# Mutations in an antibody Fv directed at a bacterial cold-shock protein

The surface covered by the binder lay across the β-strands and adjoining loops of a bacterial protein of the cold-shock DNA-binding family. It presented exposed aromatic side chains interspersed with lysines and small polar residues. The binder was an antibody Fv, made up of a heavy and a light variable domain.

Target sequence: MLLGKVKWFNNAKGYGFIVAEDGVDVFVHYSVIQMEGFRTLREGQLVRYEATEGPKGRLATRVIPRVEDDEPSQA

Starting Fv: VH: EVQLLESGGGLVQPGGSLRLSCAASGFTSGIIAESWVRQAPGKGLEWVSAILYVTDDTYYADSVKGRFTISRDNSKNTLYLQMNSLRDEDTAVYYCAKGRVDSSGNIYYDWGQGTLVTVSS VL: DIQMTQSPSSLSASVGDRVTITCQASQDILKSLNWYQQRPGKAPKLLIFEADSLYTGVPSRFSGSGSGTDFTFTISSLQPEDIATYYCQQEMRGYATFGQGTKLEIK

This is the structural model for those sequences.
């Protein structure tokens, strides 16, 4: 599991982006967010995730919202 | 600069089938959601279907669910709508539309000029 | 399907008038509402996205407001080139629905 920070997430549309530790943006669809209830993320939220590299860019395959806080990781 | 060209429309009898194509040209980048929207003669716009480019998740209006299938061929940069079990009420101009959202949240929308589908005996 | 009820169905106004069109969603759509302009025989053009954001190249006389279920579209000073049909559209988690449209004519 990698560590990333939510760049933005549109709740209505159900997708957004995570910034990975290497600075690459990772697409996130709500269907891969592992949480109870309405699956969503907040700007600045810290997450753990798995991703694949593909011709369509880096795509999250599993996202786990962090429970403790949303503070960004130190660069 | 992005150009969308629909094709495959025509006259078909009720119960028949057609496949619409939407060829895209020009520079494209960012996240793409692609959709079909139709407009019956003298009527308003009706959203038909969408596909999310990155995940290939598909979505359909209740009026077409089970009869229409949206798909894309990334190697040809082409969006398709397979229409089966056509009915008189499917008569419309069919537009393809391409929405792009980059990772900074900028939004870009492009529309084709439409292709006419007429379902009539 | 989320139902979008647009009002009025048609209106006639004079150049320079303030024009207001409303759109009501059958359930909470947050701010995920677009406004489109369609001239006769042309493809629709996006004017407003996310309820209140002006799309690139759209004149500032166009504006939108609202969230939840009630949304308003305004033309602050009607121009002759604004003759068109206007549509609201919701987009929620892959799905979309248009309102029935508002035909705007100049007196």
């Amino acid at each position: 599991m990698l560590l990333g920070k939510v760049k933005w997430f549109n709740n209505a549309k159900g997708y957004g982006f995570i910034v990975a530790e290497d600075g690459v943006d990772v697409f996130v669809h709500y269907s891969v967010i592992q949480m109870e209830g309405f699956r969503t993320l907040r700007e600045g939220q810290l997450v753990r995730y798995e991703a694949t590299e593909g011709p369509k860019g880096r795509l999250a395959t599993r996202v786990i919202p962090r429970v403790e806080d949303d503070e960004p990781s130190q660069a | 600069e992005v150009q969308l060209l629909e094709s495959g429309g025509g006259l078909v009898q009720p119960g028949g089938s057609l496949r619409l194509s939407c060829a895209a040209s020009g520079f494209t980048s960012g996240i793409i959601a692609e959709s079909w929207v139709r407009q019956a003669p003298g009527k308003g716009l009706e959203w038909v279907s969408a596909i999310l480019y990155v995940t290939d998740d598909t979505y359909y209006a209740d009026s077409v669910k089970g009869r229409f299938t949206i798909s894309r061929d990334n190697s040809k940069n082409t969006l398709y709508l397979q229409m089966n079990s056509l009915r008189d009420e499917d008569t419309a101009v069919y537009y393809c539309a391409k929405g792009r959202v980059d990772s900074s949240g900028n939004i870009y929308y492009d529309w084709g000029q439409g292709t006419l589908v007429t379902v009539s005996s | 399907d989320i139902q979008m009820t647009q009002s009025p169905s048609s209106l006639s106004a004079s150049v320079g008038d303030r024009v207001t069109i409303t759109c009501q969603a059958s359930q909470d759509i947050l701010k995920s509402l677009n406004w489109y302009q369609q001239r006769p025989g042309k493809a629709p053009k996006l004017l407003i996205f996310e309820a209140d954001s002006l799309y690139t190249g759209v004149p500032s006389r166009f504006s939108g407001s609202g969230s939840g279920t009630d949304f308003t579209f305004t033309i602050s000073s009607l121009q002759p080139e604004d003759i068109a049909t206007y549509y609201c559209q919701q987009e929620m988690r892959g799905y979309a629905t248009f309102g029935q449209g508002t035909k705007l004519e100049i007196k």

All structures and mutational effects described here were computed, and none was measured. Binder residues carry the prefix H: or L: and are numbered sequentially along each chain, not by an antibody scheme; target residues have no prefix. Each candidate was compared with the parent sequence, meaning the best design at that point, initially the starting Fv.

## H:I31M, L:L30H and L:S32I

When it came to H:I31M, L:L30H and L:S32I, predicted binding got worse. In CDR-L1, L:Leu30 had rested against Ala12, a contact that histidine gave up and the new L:Ile32 took over. H:Met31 in CDR-H1 only grazed Phe27, and L:Glu50 moved against Lys13. These exchanges did not single out a cause, and the parent sequence was kept.

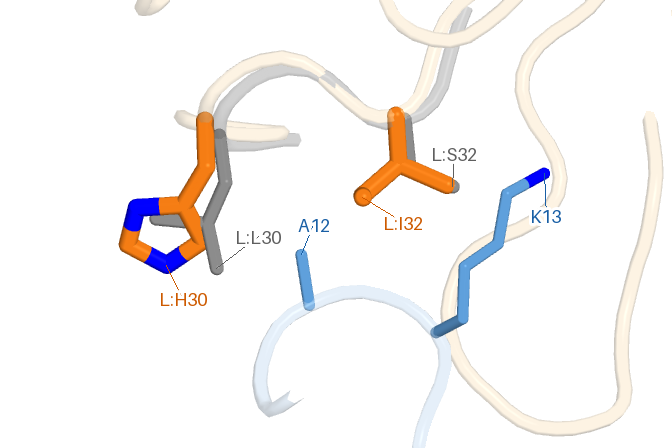
L:S32I and L:L30H near Ala12 and Lys13, with old side chains in gray, new ones in orange and target residues in blue. Each close-up shows one of several predicted models, with close polar atoms joined by dashes; a bond that most other predictions lack is treated as absent in the text.

## H:V54Q, H:T55Q and L:R93N

The candidate carrying H:V54Q, H:T55Q and L:R93N was expected to bind more weakly than the parent sequence. L:Arg93 in CDR-L3 had hydrogen-bonded to the backbones of Asn11, Ala12 and Arg39 while lying against Gly14, Tyr30 and Phe38. The shorter asparagine kept none of this. In CDR-H2, the glutamines lost contact with Phe27 and His29, and H:Leu52 also left His29. Either loop could have contributed, and the candidate was dropped.

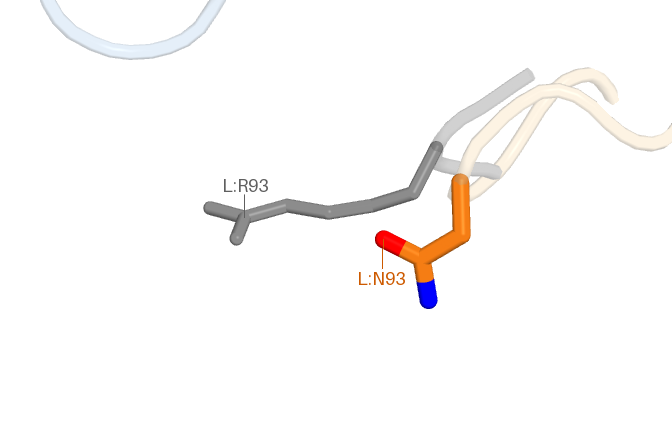
L:R93N, with the old binder overlaid on the new pose and no target residue near enough to be drawn.

## H:I31V, H:G105M and L:S32R

The predicted consequence of H:I31V, H:G105M and L:S32R was greatly weakened binding. The complex could not be modelled reliably, so its contacts offered no explanation. In the parent sequence, which was retained, H:Ile31 had no stable partner, H:Gly105 in CDR-H3 skirted Trp8, and L:Ser32 skirted Ala12 and Lys13. Crowding near Trp8 or repulsion from Lys13 remained conjectures.

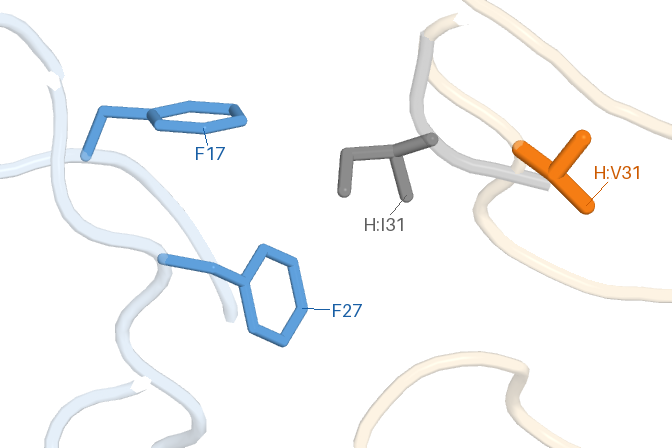
H:I31V near Phe17 and Phe27, with the candidate overlaid on the pose of the parent sequence.

## H:V101F, L:L30Y and L:E91L

Introduced into the parent sequence, H:V101F, L:L30Y and L:E91L produced a large loss in predicted binding. The placement of the Fv was again too uncertain to interpret. Bulky rings replaced the aliphatic side chains that had met Trp8 and Ala12, and leucine could not reproduce the salt bridge from L:Glu91 to Lys13. The candidate was discarded with these effects unresolved.

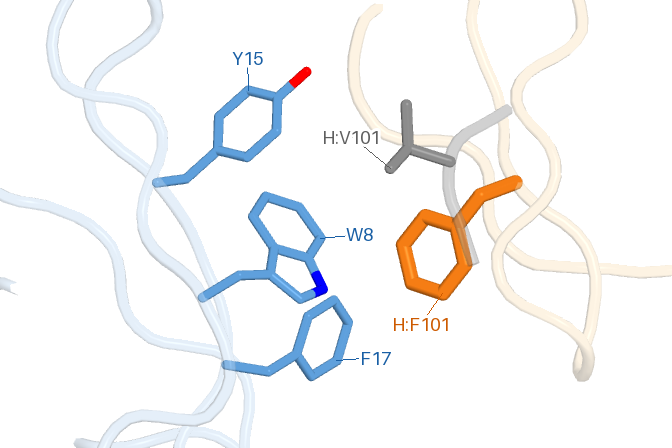
H:V101F near Trp8, Tyr15 and Phe17, with the candidate overlaid on the pose of the parent sequence.

## H:D57N, H:V101I and L:I29V

With H:D57N, H:V101I and L:I29V, computed binding stayed about where it was. H:Ile101 met Trp8 as valine had, and L:Val29 remained at the fringe of Ala12. H:Asn57 gained a hydrogen bond to His29 and H:Thr55 reached Phe27, but H:Ser103 lost its hydrogen bonds to Trp8 and Asp25 and its contact with Phe17. Gains and losses may have cancelled, and nothing was carried forward.

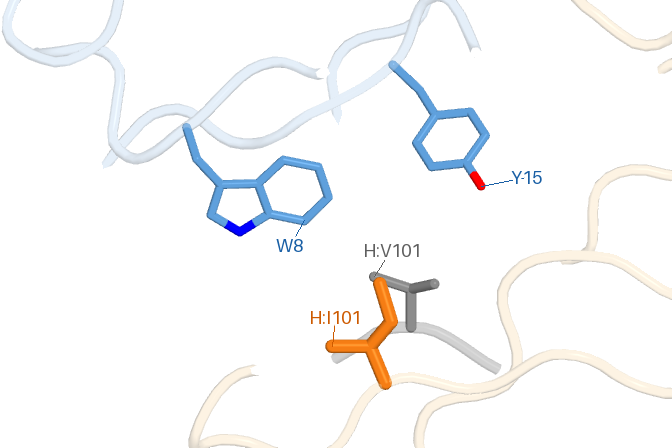
H:V101I beside Trp8 and Tyr15.

## H:D56F, L:E50D and L:E91K

One would have expected the H:D56F, L:E50D and L:E91K candidate to bind less tightly than the parent sequence. The charge reversal at L:91 removed a salt bridge to Lys13 and put a like charge nearby. L:Asp50 in CDR-L2 formed a replacement bridge that apparently did not compensate, while H:Phe56, like the aspartate before it, found no lasting partner. The parent sequence stood.

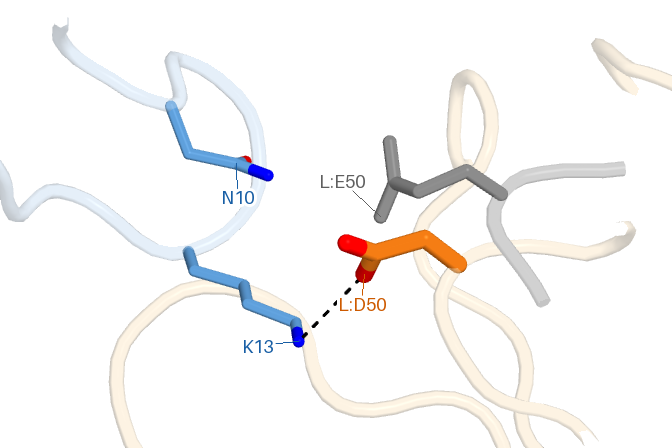
L:E50D beside Asn10 and Lys13.

## H:Y59F

The modelled consequence of H:Y59F was essentially preserved binding. This CDR-H2 tyrosine had made no persistent contact with the target, and phenylalanine only brushed Tyr30, while L:Glu50 settled against Lys13. The hydroxyl group therefore seemed dispensable, but its removal offered no clear advantage and was not adopted.

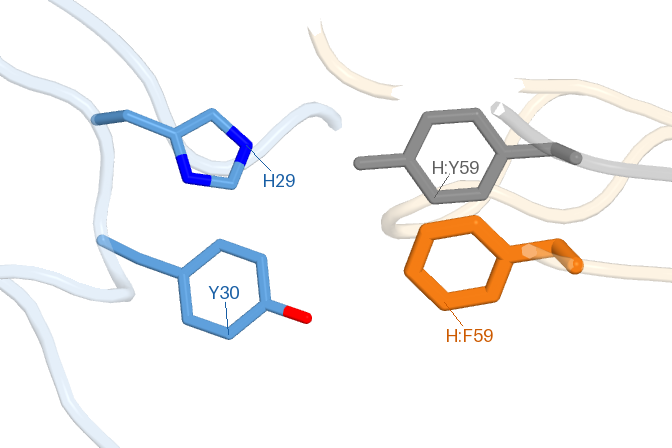
H:Y59F beside His29 and Tyr30.

## L:R93K

Placed alone in the parent sequence, L:R93K produced a loss in predicted binding. Lysine kept the positive charge and still lay against Tyr30 and Phe38, but the hydrogen bonds to Asn11, Ala12 and Arg39 disappeared, as did the contact with Gly14. H:Ser103 also left Phe17. Charge alone seemed insufficient, probably because the flat guanidinium group of arginine can address several backbone carbonyls at once. Arginine was retained.

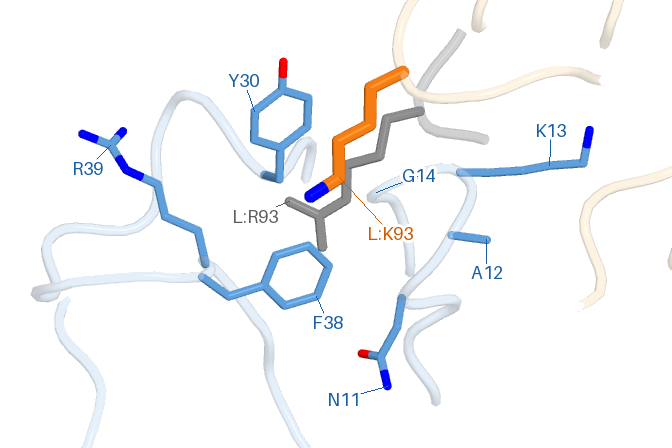
L:R93K among Asn11, Ala12, Gly14, Tyr30, Phe38 and Arg39.

## H:V54F

When it came to H:V54F, predicted binding got better. Valine had touched Phe27 and Leu59, whereas phenylalanine spanned Phe17, Phe27 and Lys56, suggesting that a broad ring covered this exposed aromatic patch more fully. H:Ile32 also reached Phe17, H:Tyr109 hydrogen-bonded to Lys13, and L:Glu91 drew against the same lysine. The gain came although H:Ser103 lost its interactions with Trp8, Phe17 and Asp25. This candidate became the parent sequence.

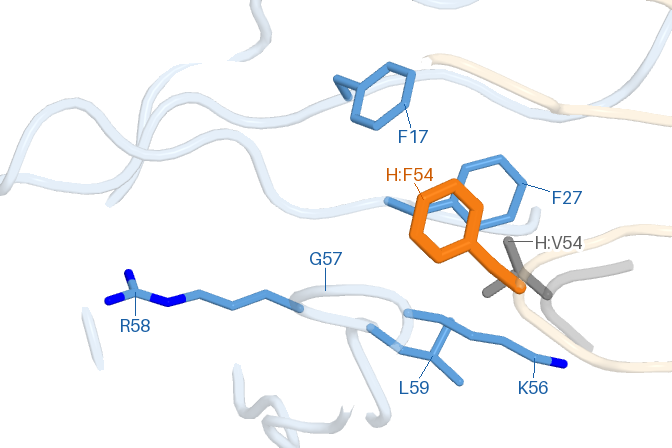
H:V54F beside Phe17, Phe27, Lys56 and Leu59.

## H:Y59P

The H:Y59P candidate was expected to bind far more weakly than the new parent sequence. Tyrosine had only skimmed His29, and proline made no stable contact, but the surroundings shifted. H:Phe54 left Phe17 for His29 and Leu59, H:Ile32 also lost Phe17, and H:Tyr53 lost its backbone hydrogen bond to Lys56. Since phenylalanine had been tolerated here, proline probably distorted the backbone supporting CDR-H2. It was not kept.

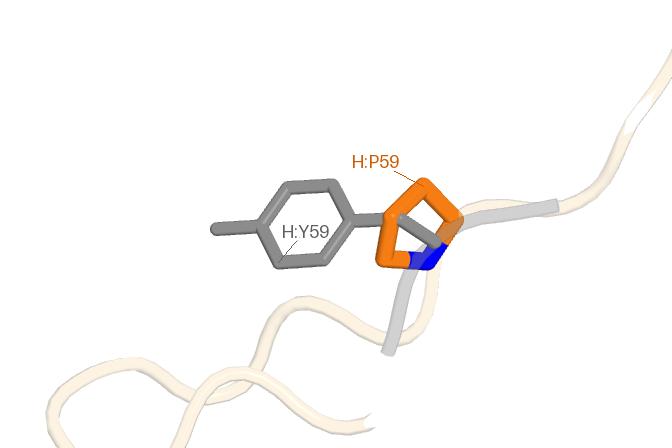
H:Y59P, with the old binder overlaid on the new pose and no target residue within drawing range.

## H:Y59R, H:Y109G and L:G94L

For H:Y59R, H:Y109G and L:G94L, the computed consequence was severely weakened binding. H:Arg59 gained a hydrogen bond to Tyr30 and L:Glu50 a salt bridge to Lys13. However, glycine at H:109 forfeited the hydrogen bond to Lys13, leucine at L:94 lost the glycine's slight contact with it, and H:Ser103 released Lys7. The candidate was set aside without any one mutation being implicated.

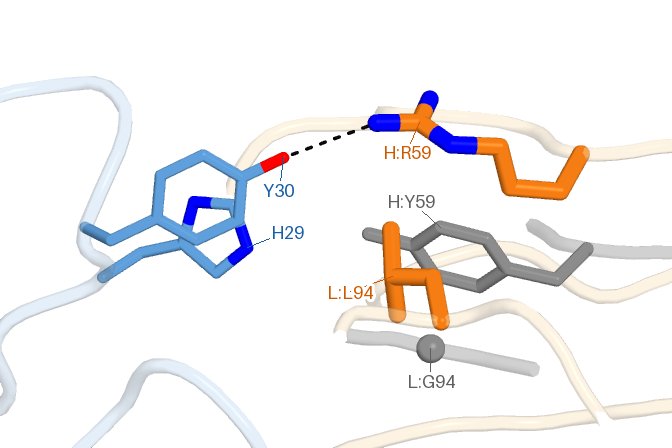
H:Y59R and L:G94L, shown with His29 and Tyr30.

## L:G94L

Introduced by itself, L:G94L produced a large loss in predicted binding. Glycine had lain at the edge of Lys13, and leucine added a contact with Tyr15, so the contacts did not explain the result. Directly after L:Arg93, CDR-L3 may have needed the small size or backbone freedom of glycine, which was retained. This mutation could also have accounted for much of the preceding loss.

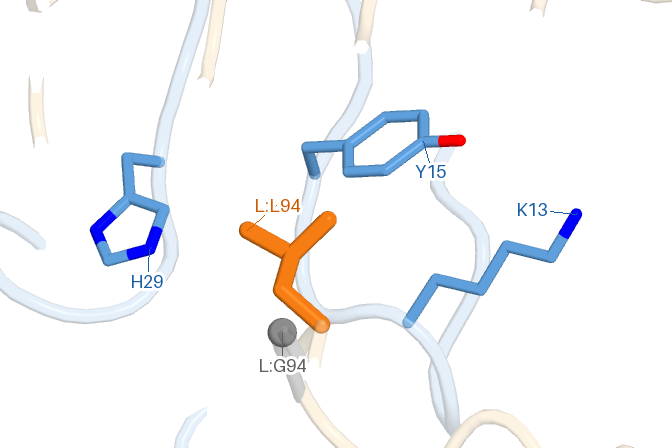
L:G94L among Lys13, Tyr15 and His29.

## H:S104R, H:I107E and H:Y108R

With H:S104R, H:I107E and H:Y108R, all in CDR-H3, modelled binding improved. Isoleucine at H:107 had hardly reached Lys13, whereas glutamate lay along it and formed a salt bridge. H:Arg104 only brushed Trp8, H:Arg108 remained as detached as the tyrosine had been, and H:Ser103 lost its backbone hydrogen bond to Lys7. The new charge pair was a plausible source of the gain, although it was not tested alone. All three mutations entered the parent sequence.

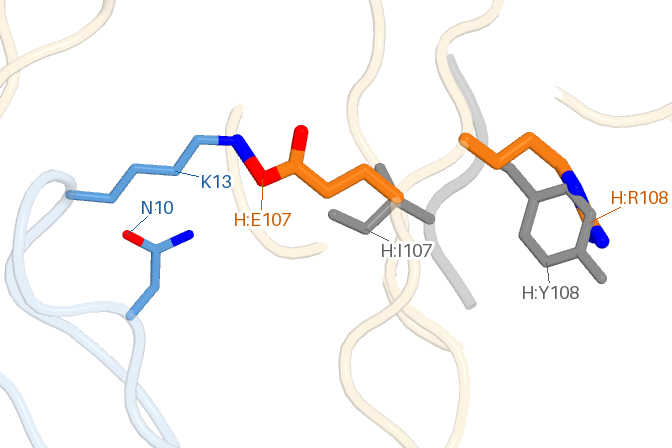
H:I107E and H:Y108R, shown with Asn10 and Lys13.

## H:S103M, H:G105I and H:E107L

One would have expected H:S103M, H:G105I and H:E107L to loosen binding relative to the updated parent sequence. Leucine at H:107 abandoned Lys13, and H:Met103 lost the serine's marginal contacts with Lys7 and Trp8. H:Ile105 made fuller contact with Trp8 than glycine had, apparently without offsetting the losses. The result was consistent with a useful salt bridge at H:107, and the parent sequence was unchanged.

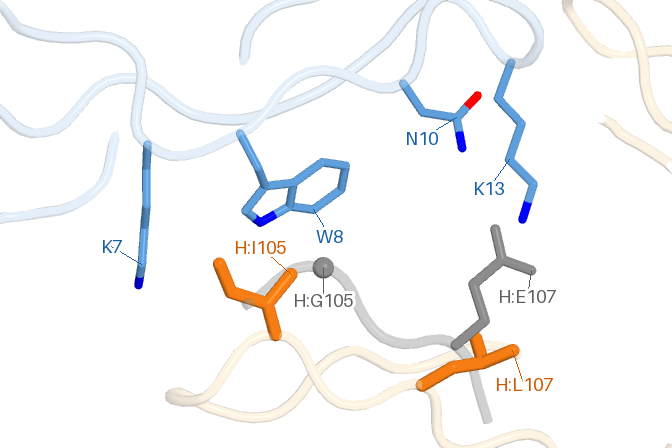
H:E107L and H:G105I beside Lys7, Trp8, Asn10 and Lys13.

## H:I32M, H:E107Y and L:R93A

The predicted consequence of H:I32M, H:E107Y and L:R93A was much weaker binding. Of the network around L:Arg93, alanine kept only the main-chain hydrogen bond to Ala12. Tyrosine at H:107 gave up the salt bridge to Lys13, and methionine at H:32 exchanged Phe27 for Trp8 while keeping Tyr15 and Phe17. H:Thr55 also left Phe27. Several anchors were thus disturbed together, and the candidate was not pursued.

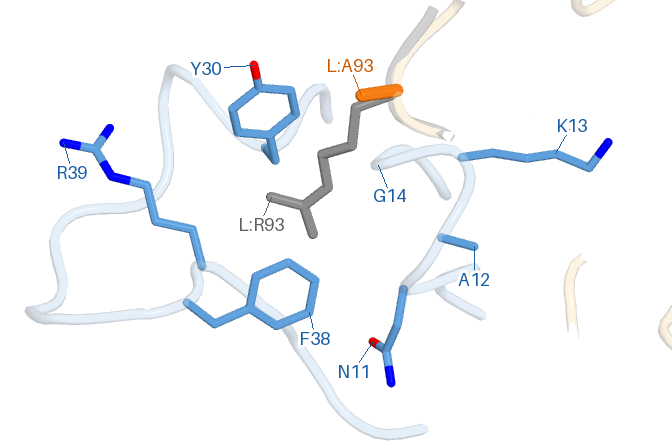
L:R93A among Asn11, Ala12, Gly14, Tyr30, Phe38 and Arg39.

## H:V101A

Made in the parent sequence, H:V101A produced little net change in computed binding. Alanine still met Trp8, and H:Glu107 picked up a contact with Tyr15. Together with the earlier isoleucine candidate, this suggested that the position accepted aliphatic side chains of different sizes. Valine stayed.

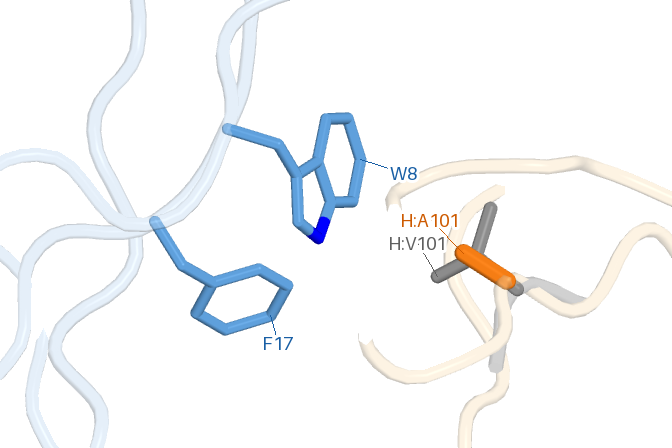
H:V101A beside Trp8 and Phe17.

## H:F54Y

As for H:F54Y, predicted binding remained about the same. Tyrosine covered Phe17, Phe27 and Lys56 just as phenylalanine had, and its hydroxyl added no hydrogen bond to the target. The ring itself therefore appeared to be the useful feature, and phenylalanine was kept.

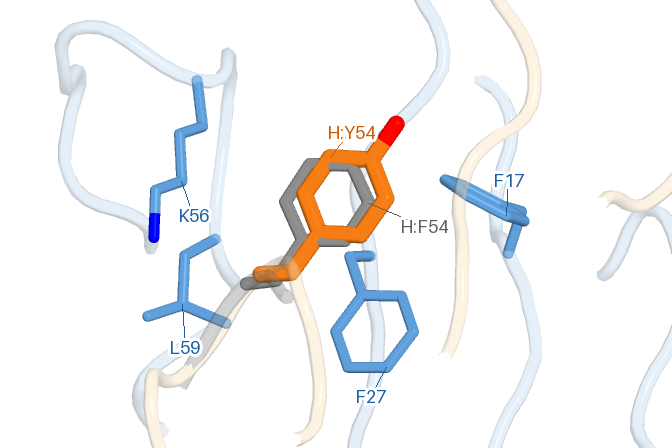
H:F54Y beside Phe17, Phe27, Lys56 and Leu59.

## H:D56Q

The H:D56Q candidate was expected to bind more weakly than the parent sequence. H:Asp56 in CDR-H2, initially without a partner, had by now formed a salt bridge with Lys56 of the target. Neutral glutamine only grazed that lysine, and a new contact between H:Thr55 and His29 apparently did not make up the difference. Aspartate was retained, its charge being the likely advantage.

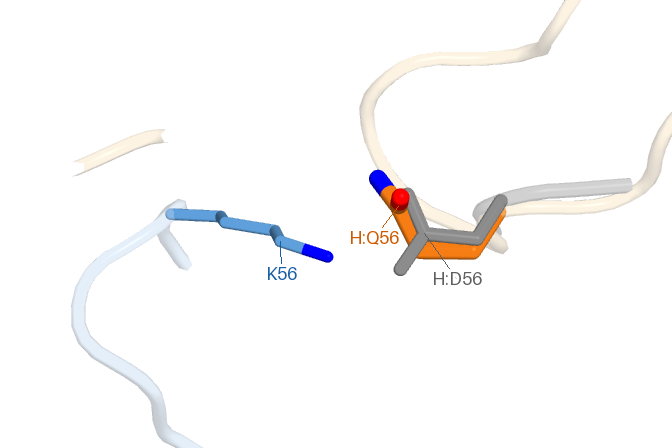
H:D56Q beside target Lys56.

## The resulting design and what the target favored

The best design combined H:V54F, H:S104R, H:I107E and H:Y108R. It was predicted to bind far better than the starting Fv, and its interface was modelled with confidence.

Final Fv: VH: EVQLLESGGGLVQPGGSLRLSCAASGFTSGIIAESWVRQAPGKGLEWVSAILYFTDDTYYADSVKGRFTISRDNSKNTLYLQMNSLRDEDTAVYYCAKGRVDSRGNERYDWGQGTLVTVSS VL: DIQMTQSPSSLSASVGDRVTITCQASQDILKSLNWYQQRPGKAPKLLIFEADSLYTGVPSRFSGSGSGTDFTFTISSLQPEDIATYYCQQEMRGYATFGQGTKLEIK

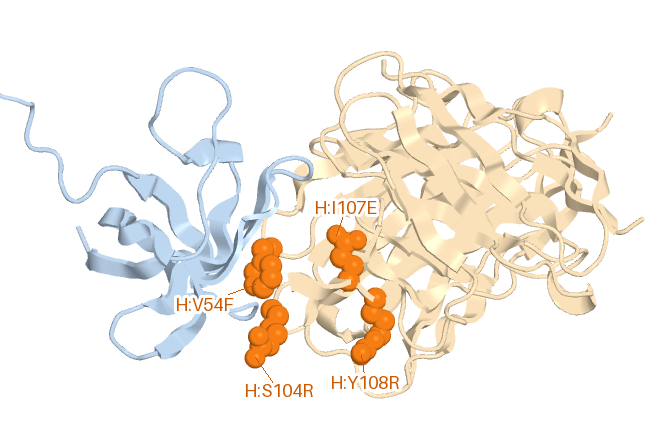
The final complex, with the target in pale blue, the binder in pale orange and side chains that differ from the start as orange spheres.

The predictions favored nonpolar cover for the target's aromatic face. Phenylalanine or tyrosine at H:54 suited Phe17 and Phe27, accompanied by H:Ile32 against Tyr15, Phe17 and Phe27. At H:101, a modest aliphatic side chain sufficed for Trp8. In the light chain, L:Leu30 and L:Met92 enclosed Ala12, and arginine was preferred at L:93, where it joined backbone hydrogen bonding at Asn11, Ala12 and Arg39 with packing against Tyr30 and Phe38.

The target's lysines favored acidic partners. H:Asp56 paired with Lys56, while L:Glu91 and H:Glu107 paired with Lys13, supported by a hydrogen bond from H:Tyr109. The evidence was more direct for H:Asp56, because both glutamates were only ever changed alongside other residues.

The predictions argued against neutralizing or reversing these acids, replacing L:Arg93 even with lysine, placing proline at H:59, or substituting leucine for L:Gly94. The last two positions made little contact with the target, so the favored binder appeared to need both matching side chains and residues that preserved the shape of the loops presenting them.